Scientist: What surface does this antibody Fv cover on its target, an amidase from Acidobacteriota? The target sequence may represent just one domain.

Target: MDPNLTSPPVTPLAADLLQHVQVLSTTMRIHDLTIDKPEIIEYLRRIAPSKQEIALVHALEVGITEMQARRERRH

Starting Fv: VH: EVQLVESGGGLVQPGGSLRLSCAASGYTISEYPINWVRQAPGKGLEWVGWIDSDIGAKTYAADFKRRFTFSLDTSKSTAYLQMNSLRAEDTAVYYCAKQITIIEHYTRVIDVWGQGTLVTVSS VL: DIQLTQSPSSLSASVGDRVTITCSASQDGGKNLNWYQQKPGKAPKVLIYFASNLMSGVPSRFSGSGSGTDFTLTISSLQPEDFATYYCQQNYLVIITFGQGTKVEIK

Structure prediction before any mutation:
Amino acid sequence: MDPNLTSPPVTPLAADLLQHVQVLSTTMRIHDLTIDKPEIIEYLRRIAPSKQEIALVHALEVGITEMQARRERRH
Amino acid sequence: EVQLVESGGGLVQPGGSLRLSCAASGYTISEYPINWVRQAPGKGLEWVGWIDSDIGAKTYAADFKRRFTFSLDTSKSTAYLQMNSLRAEDTAVYYCAKQITIIEHYTRVIDVWGQGTLVTVSS
Amino acid sequence: DIQLTQSPSSLSASVGDRVTITCSASQDGGKNLNWYQQKPGKAPKVLIYFASNLMSGVPSRFSGSGSGTDFTLTISSLQPEDFATYYCQQNYLVIITFGQGTKVEIK
């Protein structure tokens, strides 16, 4: 019987307990990620709970877009 | 029923300025991003940019970044497009349009469009 | 920015014909592509999102397919109300672009 596991069935190592992001071929999964950056927290607090996830994804897109634009400007 | 109505278009000289309005009804205008899209006569659709006041974001297509400014007045349920230093090639029908995000894939869809307002830039 | 190239630029077809329109993207954006219909003098209307999903109320004769850089809009049996210009639109990151459009005219 193949168990449906999201973590090792044995005692996990400390590094495994901190691995909260999985990047797959067509998706990314985030599980139990704790972020204690005050500026990120304050940004999301101003946003309705129902929109907080959309806002987080949007912030990642803006960041990636800016990093791509910086690469193009540098030659 | 969700509706968007553009106004403020008209004839303006090159180098001039014009402010377009986009009045929203049937929903709270700040809840969803407003896109501005233009279409020159006989030509295709060109994205100008969008504003989402709830998340504090604006994005402009590169060609408009220095000349166009978006704003929103929630008390009047109205979005604005301020256009400065207008050129003949800015002659177009200007649409405002509501965007939604479909959570399943975080897909952005421009779901409700206004009927557009014509801006003519000519001497 | 992702550039979108539609083909053909225009076509003539008869009621009942199967119509196929393609959209090629300059980069791989997965399935982040939408299709819009615009009739003369009217605002655009979204037909398809995420490459293949029909918007509510869109007739089932419309279908979309593709992923990566090559996408197709198909009208299985063209109806009189389907004579319009069709646009693909990409959703890659925060910048939006449209294809040049494909005009479908009556033969």
């Amino acid at each position: 019987m193949d168990p449906n596991l999201t973590s090792p069935p044995v005692t996990p190592l400390a590094a495994d307990l901190l691995q909260h992001v999985q990047v797959l071929s067509t998706t990314m999964r985030i599980h139990d990620l704790t972020i204690d950056k005050p500026e990120i927290i304050e940004y999301l607090r101003r946003i309705a709970p129902s929109k907080q996830e959309i806002a987080l994804v949007h912030a990642l897109e803006v960041g990636i877009t800016e990093m791509q634009a910086r690469r193009e400007r540098r030659h | 029923e969700v509706q968007l109505v553009e106004s403020g278009g008209g004839l303006v000289q090159p180098g001039g300025s014009l402010r377009l309005s986009c009045a929203a009804s049937g929903y709270t205008i700040s809840e969803y991003p407003i896109n501005w899209v233009r279409q020159a006569p006989g030509k295709g659709l060109e994205w100008v940019g969008w504003i989402d006041s709830d998340i504090g974001a604006k994005t402009y297509a590169a060609d408009f970044k220095r000349r166009f400014t978006f704003s929103l007045d929630t008390s009047k349920s109205t979005a604005y497009l301020q256009m400065n230093s207008l050129r003949a090639e800015d002659t177009a029908v200007y649409y405002c349009a509501k965007q939604i995000t479909i959570i399943e894939h975080y897909t952005r869809v421009i779901d409700v469009w206004g009927q557009g307002t014509l801006v003519t830039v000519s001497s | 920015d992702i550039q979108l190239t539609q083909s053909p630029s225009s076509l003539s077809a008869s009621v009942g014909d199967r119509v196929t329109i393609t959209c090629s993207a300059s980069q791989d954006g997965g399935k982040n592509l939408n299709w819009y219909q615009q009739k003369p003098g009217k605002a655009p209307k979204v037909l398809i999102y995420f490459a293949s999903n029909l918007m509510s109320g869109v007739p089932s004769r419309f279908s979309g397919s593709g992923s990566g850089t090559d996408f197709t809009l198909t009208i299985s049996s063209l109806q009189p109300e389907d004579f319009a210009t069709y646009y693909c639109q990409q959703n890659y990151l925060v910048i939006i672009t449209f294809g040049q459009g494909t005009k479908v005219e009556i033969k």

Colleague: It covers a mostly helical patch, where nonpolar target residues such as I54, V57, V62 and I64 lie among the charged K51, E53 and E61. Numbering runs sequentially along each chain, with binder residues marked VH or VL. All structures and binding outcomes here are computed predictions, not measurements.

Scientist: Is VL L93->I, in CDR-L3, predicted to strengthen the hold on the target?

Colleague: No, predicted binding gets weaker. VL L93 rests against target E61 and I64, whereas the isoleucine candidate cannot be placed reliably. Both side chains are nonpolar and equal in size, so shape may matter. The parent sequence, meaning the best design so far, changes only when a candidate improves on it.

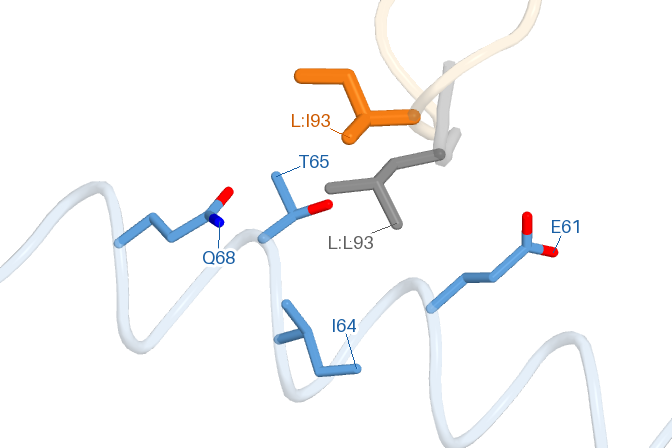
VL L93->I, with the old side chain gray, the new one orange, and target E61, I64, T65 and Q68 blue. These views use one predicted model apiece and draw its polar contacts as dashes; the text counts only contacts that most of the models share.

Scientist: Does VH E31->R/VL Y92->N/VL L93->Y tend to improve or spoil modelled binding?

Colleague: It tends to spoil it. In the parent sequence, VH E31 in CDR-H1 makes a backbone hydrogen bond to target K51, VL L93 meets target E61 and I64, and VL Y92 has no consistent contact. The candidate yields no trustworthy arrangement, so I cannot describe new contacts or blame one replacement.

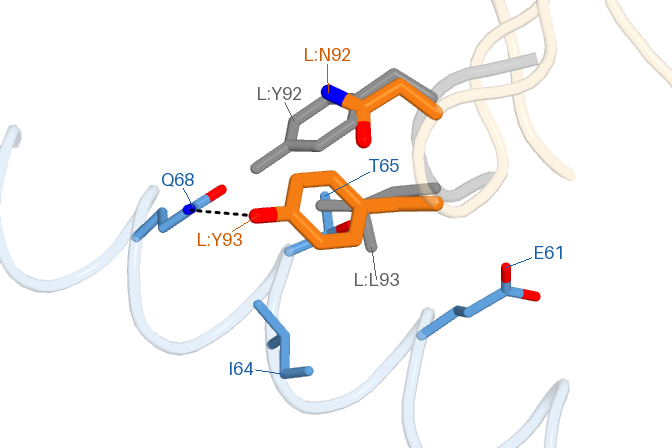
VL L93->Y/VL Y92->N with target E61, I64, T65 and Q68.

Scientist: Does VH I103->L, in CDR-H3, impair predicted binding?

Colleague: No, it is left intact. Either side chain lies against target I54, suggesting that this nonpolar contact accepts both shapes. With no gain, the parent sequence stays.

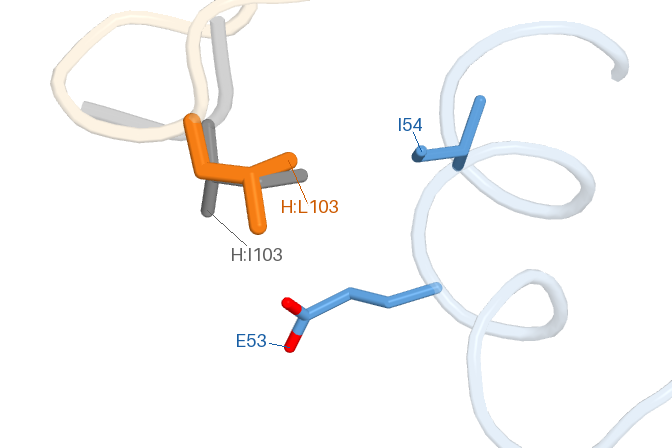
VH I103->L with target E53 and I54.

Scientist: Would VL L93->E be expected to bind less well than the parent sequence?

Colleague: Yes, less well. Leucine's packing against target E61 and I64 gives way to an uncertain placement. A carboxylate near target E61 could be repelled, but charge cannot explain the isoleucine result. A preference for leucine's particular fit would cover every candidate altered here.

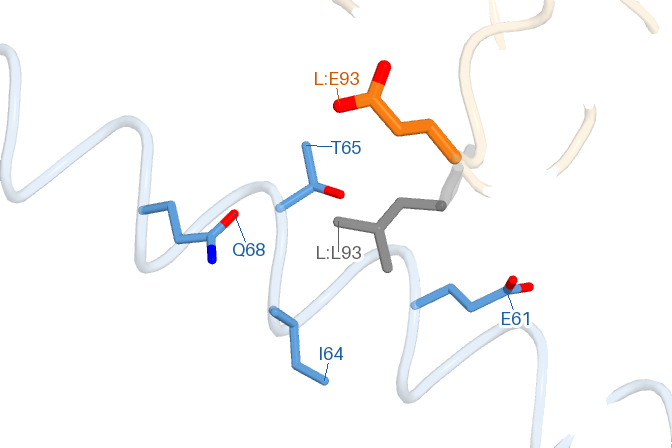
VL L93->E with target E61, I64, T65 and Q68.

Scientist: Does VH P33->G, in CDR-H1, strengthen the modelled hold?

Colleague: Yes, it strengthens predicted binding and enters the parent sequence. Neither residue keeps a contact with the target, so contacts do not explain the gain. Exchanging proline's constrained ring for flexible glycine might let the loop settle differently.

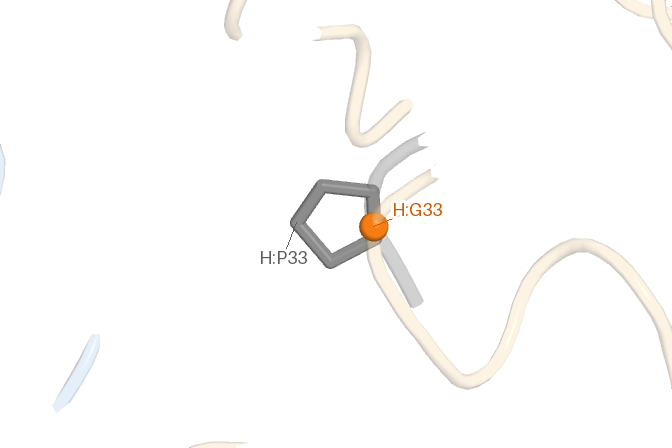
VH P33->G, with no target residue close enough to be drawn.

Scientist: Is VL V94->I, in CDR-L3, predicted to improve or spoil binding?

Colleague: It seems to do neither. Valine sits against target E61, V62 and T65, and isoleucine meets the same residues. Its extra carbon finds no new partner, and valine stays.

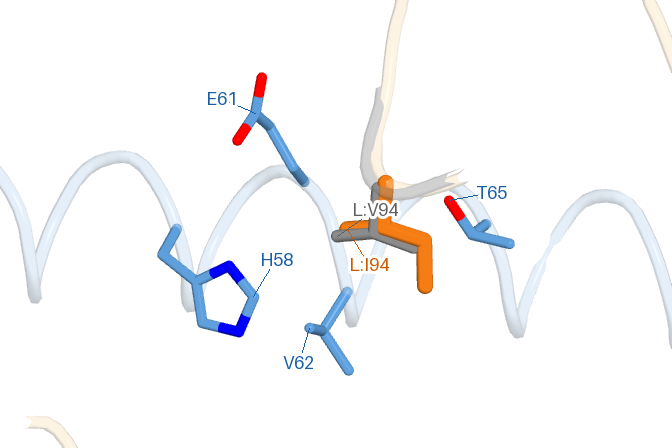
VL V94->I with target H58, E61, V62 and T65.

Scientist: Does VH G56->L, in CDR-H2, impair computed binding?

Colleague: No, it is about the same. Glycine has no stable contact, while leucine reaches target Y43 and R46. Meanwhile, VH D52 loses its salt bridge to target K51. The changes might offset each other, though the bridge's value is unclear. The candidate is not kept.

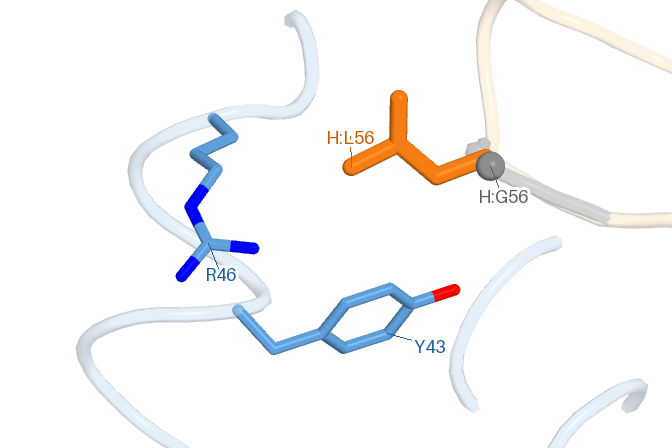
VH G56->L with target Y43 and R46.

Scientist: Would VH D54->S, in the same loop, be expected to bind less well than the parent sequence?

Colleague: No, it is predicted to bind better, and it is carried forward. Aspartate both packs against target K51 and forms a salt bridge with it; serine keeps only the packing. The bridge from VH D52 also disappears, while VH I55 and VH Y106 gain contact with target I54. Burying charge costs favorable interactions with water, so a small neutral residue may sit more easily here and allow closer nonpolar packing.

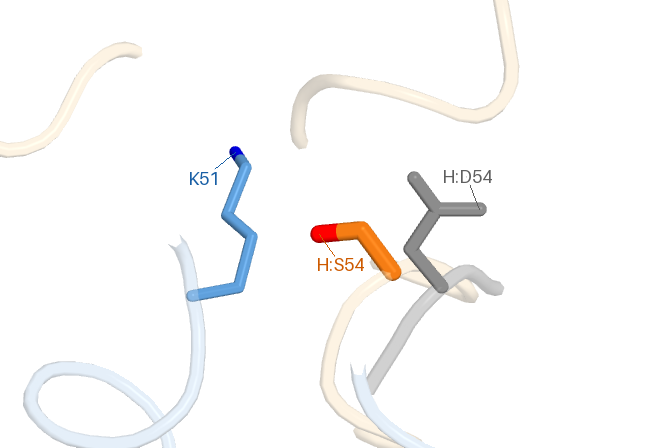
VH D54->S with target K51.

Scientist: On this new parent sequence, does VL V94->I strengthen the predicted hold?

Colleague: No, modelled binding stays roughly where it was. Both residues again lie against target E61, V62 and T65. Valine apparently supplies enough nonpolar surface, and it remains.

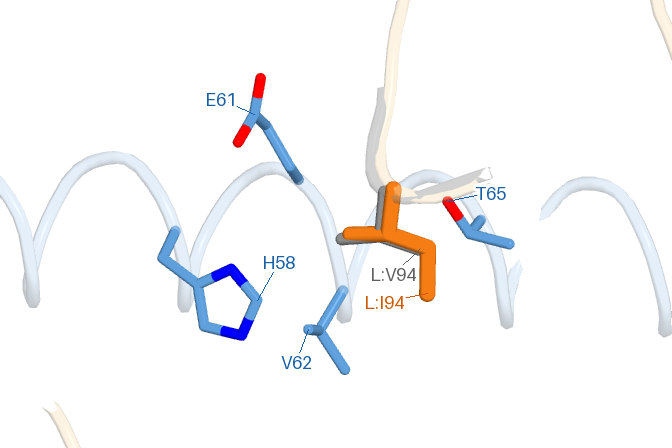
VL V94->I with target H58, E61, V62 and T65.

Scientist: Does VH W50->L/VH G56->L/VH I103->L tend to improve or spoil predicted binding?

Colleague: It tends to improve it, and all three join the parent sequence. In CDR-H2, VH W50 leans on target H58, a contact the smaller leucine gives up. VH G56 only grazes target I47, whereas leucine covers target Y43, R46 and I47. VH L103 keeps the contact with target I54. Elsewhere, VL V94 gains a backbone hydrogen bond to target E61, and VH Y106 stops packing against target I54.

Leucine at VH 56 plausibly suits the aromatic ring and aliphatic carbons it meets, but it cannot take the credit. VH G56->L and VH I103->L each make little difference alone on earlier parent sequences, and VH W50->L is not isolated.

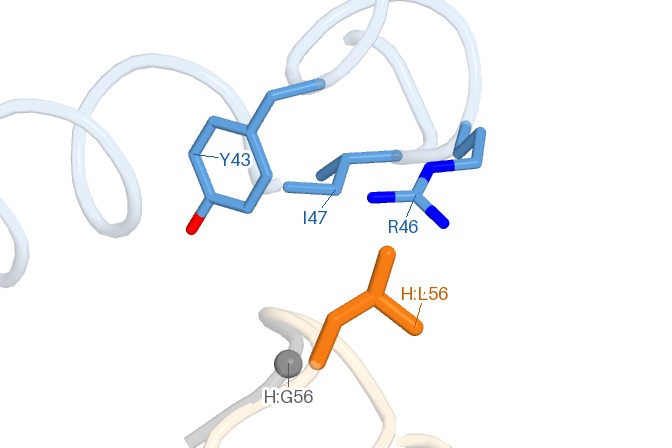
VH G56->L with target Y43, R46 and I47.

Scientist: Does VL Y92->F, in CDR-L3, impair modelled binding?

Colleague: No, it is left intact. Both rings merely brush target E61, so the tyrosine hydroxyl appears to contribute little. The parent sequence keeps tyrosine.

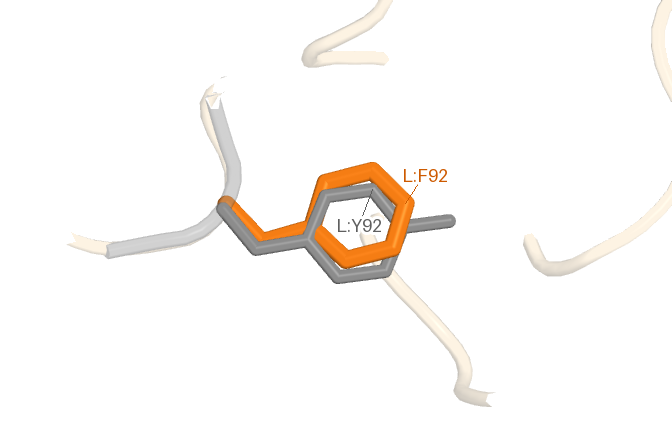
VL Y92->F, with no target residue near enough to be drawn.

Scientist: Would VH K58->I, in CDR-H2, be predicted to bind less well than the parent sequence?

Colleague: No, about as well. Neither side chain engages the target consistently, which may be why removing the charge matters little. Lysine stays.

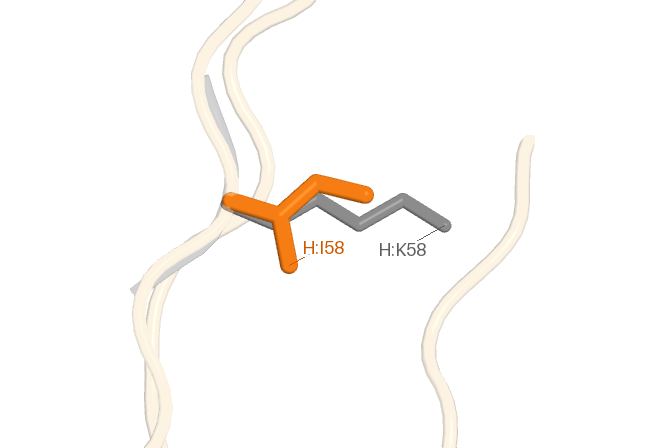
VH K58->I, with no target residue within drawing range.

Scientist: Does VH E31->P/VH Y106->N/VL I95->F strengthen the computed hold?

Colleague: No, predicted binding gets far weaker. VH Y106, in CDR-H3, hydrogen-bonds to target E53 and lies against target E53 and V57; the shorter asparagine retains only the V57 contact. Proline at VH 31 preserves the backbone hydrogen bond to target K51. In CDR-L3, phenylalanine at VL 95 turns a glancing contact with target T65 into packing, while neighboring VL V94 loses its backbone hydrogen bond to target E61. Losing tyrosine's reach is a plausible cause, but the three effects cannot be separated, and none of the replacements is kept.

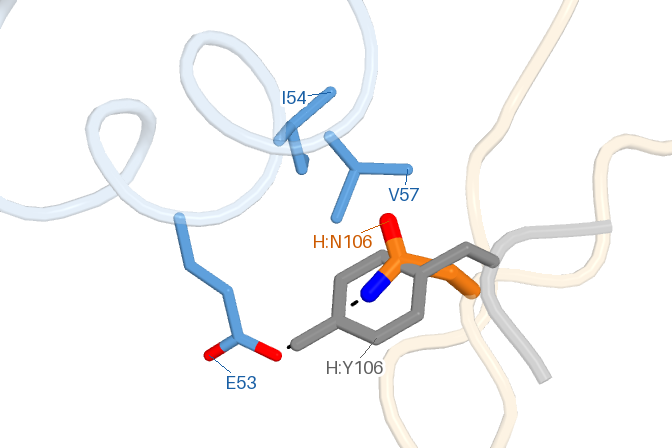
VH Y106->N with target E53, I54 and V57.

Scientist: Is VL N53->S, in CDR-L2, expected to improve or spoil binding?

Colleague: It seems to do neither. One small polar residue replaces another, and neither has a lasting contact with the target. The parent sequence is unchanged.

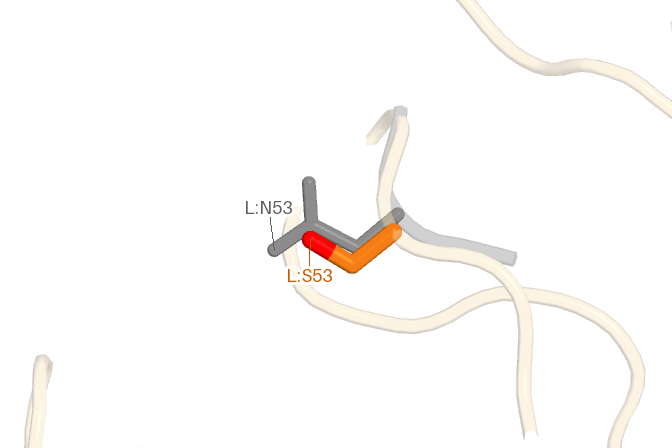
VL N53->S, with no target residue close enough to appear.

Scientist: Does VL V94->R impair predicted binding?

Colleague: Yes, it is impaired, so valine stays. Valine packs against target E61, V62 and T65 and makes a backbone hydrogen bond to E61. Arginine lies along target H58, E61 and V62 and hydrogen-bonds to target T65, but loses the backbone bond and forms no salt bridge. Since isoleucine is tolerated, I infer that this site prefers a compact nonpolar side chain, despite the nearby acid.

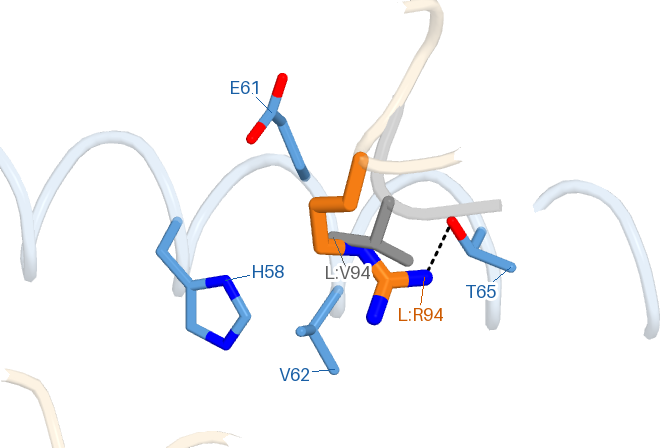
VL V94->R with target H58, E61, V62 and T65.

Scientist: Would VH I55->L, in CDR-H2, be expected to bind less well than the parent sequence?

Colleague: No, about as well. Leucine preserves the backbone hydrogen bond to target Y43 and the packing against target A55 and H58, and adds target I54. Either isomer seems to fit, and the added contact brings no clear benefit, so isoleucine remains.

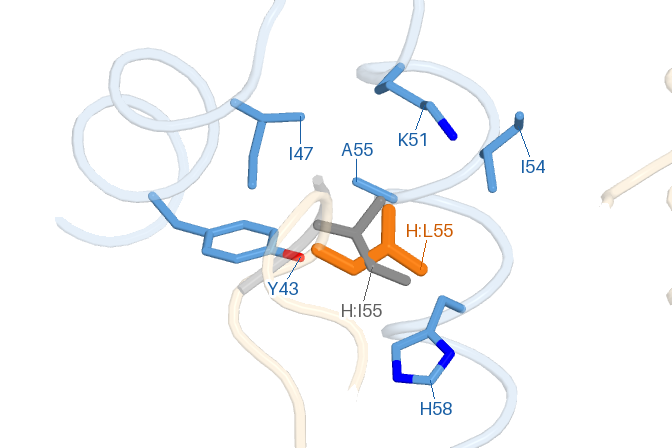
VH I55->L with target Y43, I47, K51, I54, A55 and H58.

Scientist: Does VH Y32->P/VH T59->N/VL I95->L strengthen the modelled hold?

Colleague: No, predicted binding gets weaker. In CDR-H1, proline loses the faint contact of VH Y32 with target K51. In CDR-H2, VH T59 skims target H58, and asparagine skims both target H58 and V62. Leucine at VL 95 settles against target T65, which isoleucine hardly reaches, and VH S54 gains a hydrogen bond to target K51. These contacts do not explain the decline, though proline might strain its loop. The parent sequence stands.

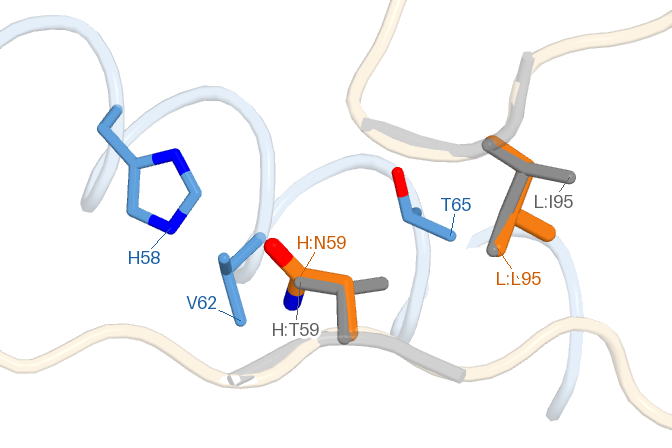
VH T59->N/VL I95->L with target H58, V62 and T65.

Scientist: Which design comes out best overall?

Colleague: The one carrying VH P33->G/W50->L/D54->S/G56->L/I103->L, with VL unchanged. It is predicted to bind far better than the starting Fv, although confidence in its modelled interface is moderate.

Final Fv: VH: EVQLVESGGGLVQPGGSLRLSCAASGYTISEYGINWVRQAPGKGLEWVGLIDSSILAKTYAADFKRRFTFSLDTSKSTAYLQMNSLRAEDTAVYYCAKQITILEHYTRVIDVWGQGTLVTVSS VL: DIQLTQSPSSLSASVGDRVTITCSASQDGGKNLNWYQQKPGKAPKVLIYFASNLMSGVPSRFSGSGSGTDFTLTISSLQPEDFATYYCQQNYLVIITFGQGTKVEIK

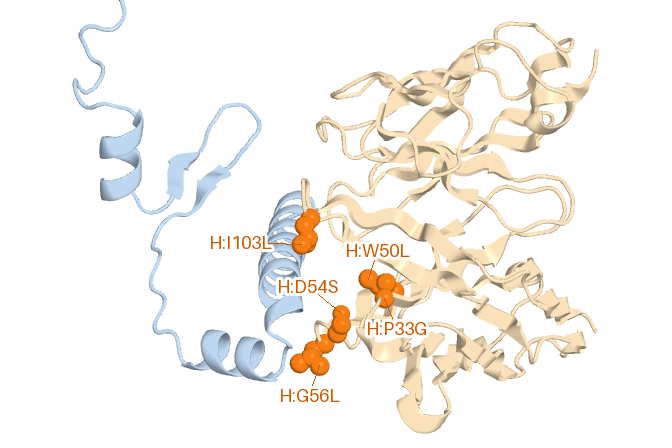
The whole final complex, with the target pale blue, the binder pale orange, and side chains that differ from the start as orange spheres.

Scientist: What does this target want from a binder?

Colleague: The predictions favor aliphatic packing along its helices. That means isoleucine or leucine at VH 55 against target A55 and H58, either one at VH 103 against target I54, and valine or isoleucine at VL 94 against target E61, V62 and T65. VL 93, beside target E61 and I64, appears more selective and favors leucine. Leucine at VH 56, over target Y43, R46 and I47, is favored in company with leucines at VH 50 and 103. Serine is preferred to aspartate at VH 54, beside target K51, and glycine to proline at VH 33.

The favored model also retains polar contacts: VH Y106 with target E53, the salt bridge from VH R108 to target E61, and backbone hydrogen bonds at VH 31, VH 55 and VL 94. Their individual worth is less certain, since VH Y106 changes only in a combination and VH R108 is never replaced.

The predictions argue against isoleucine or glutamate at VL 93 and arginine at VL 94, and suggest caution about shortening VH Y106 or placing proline at VH 32. They also discourage choosing a residue just to oppose a target charge: at both VH 54 and VL 94, they favor a compact neutral side chain.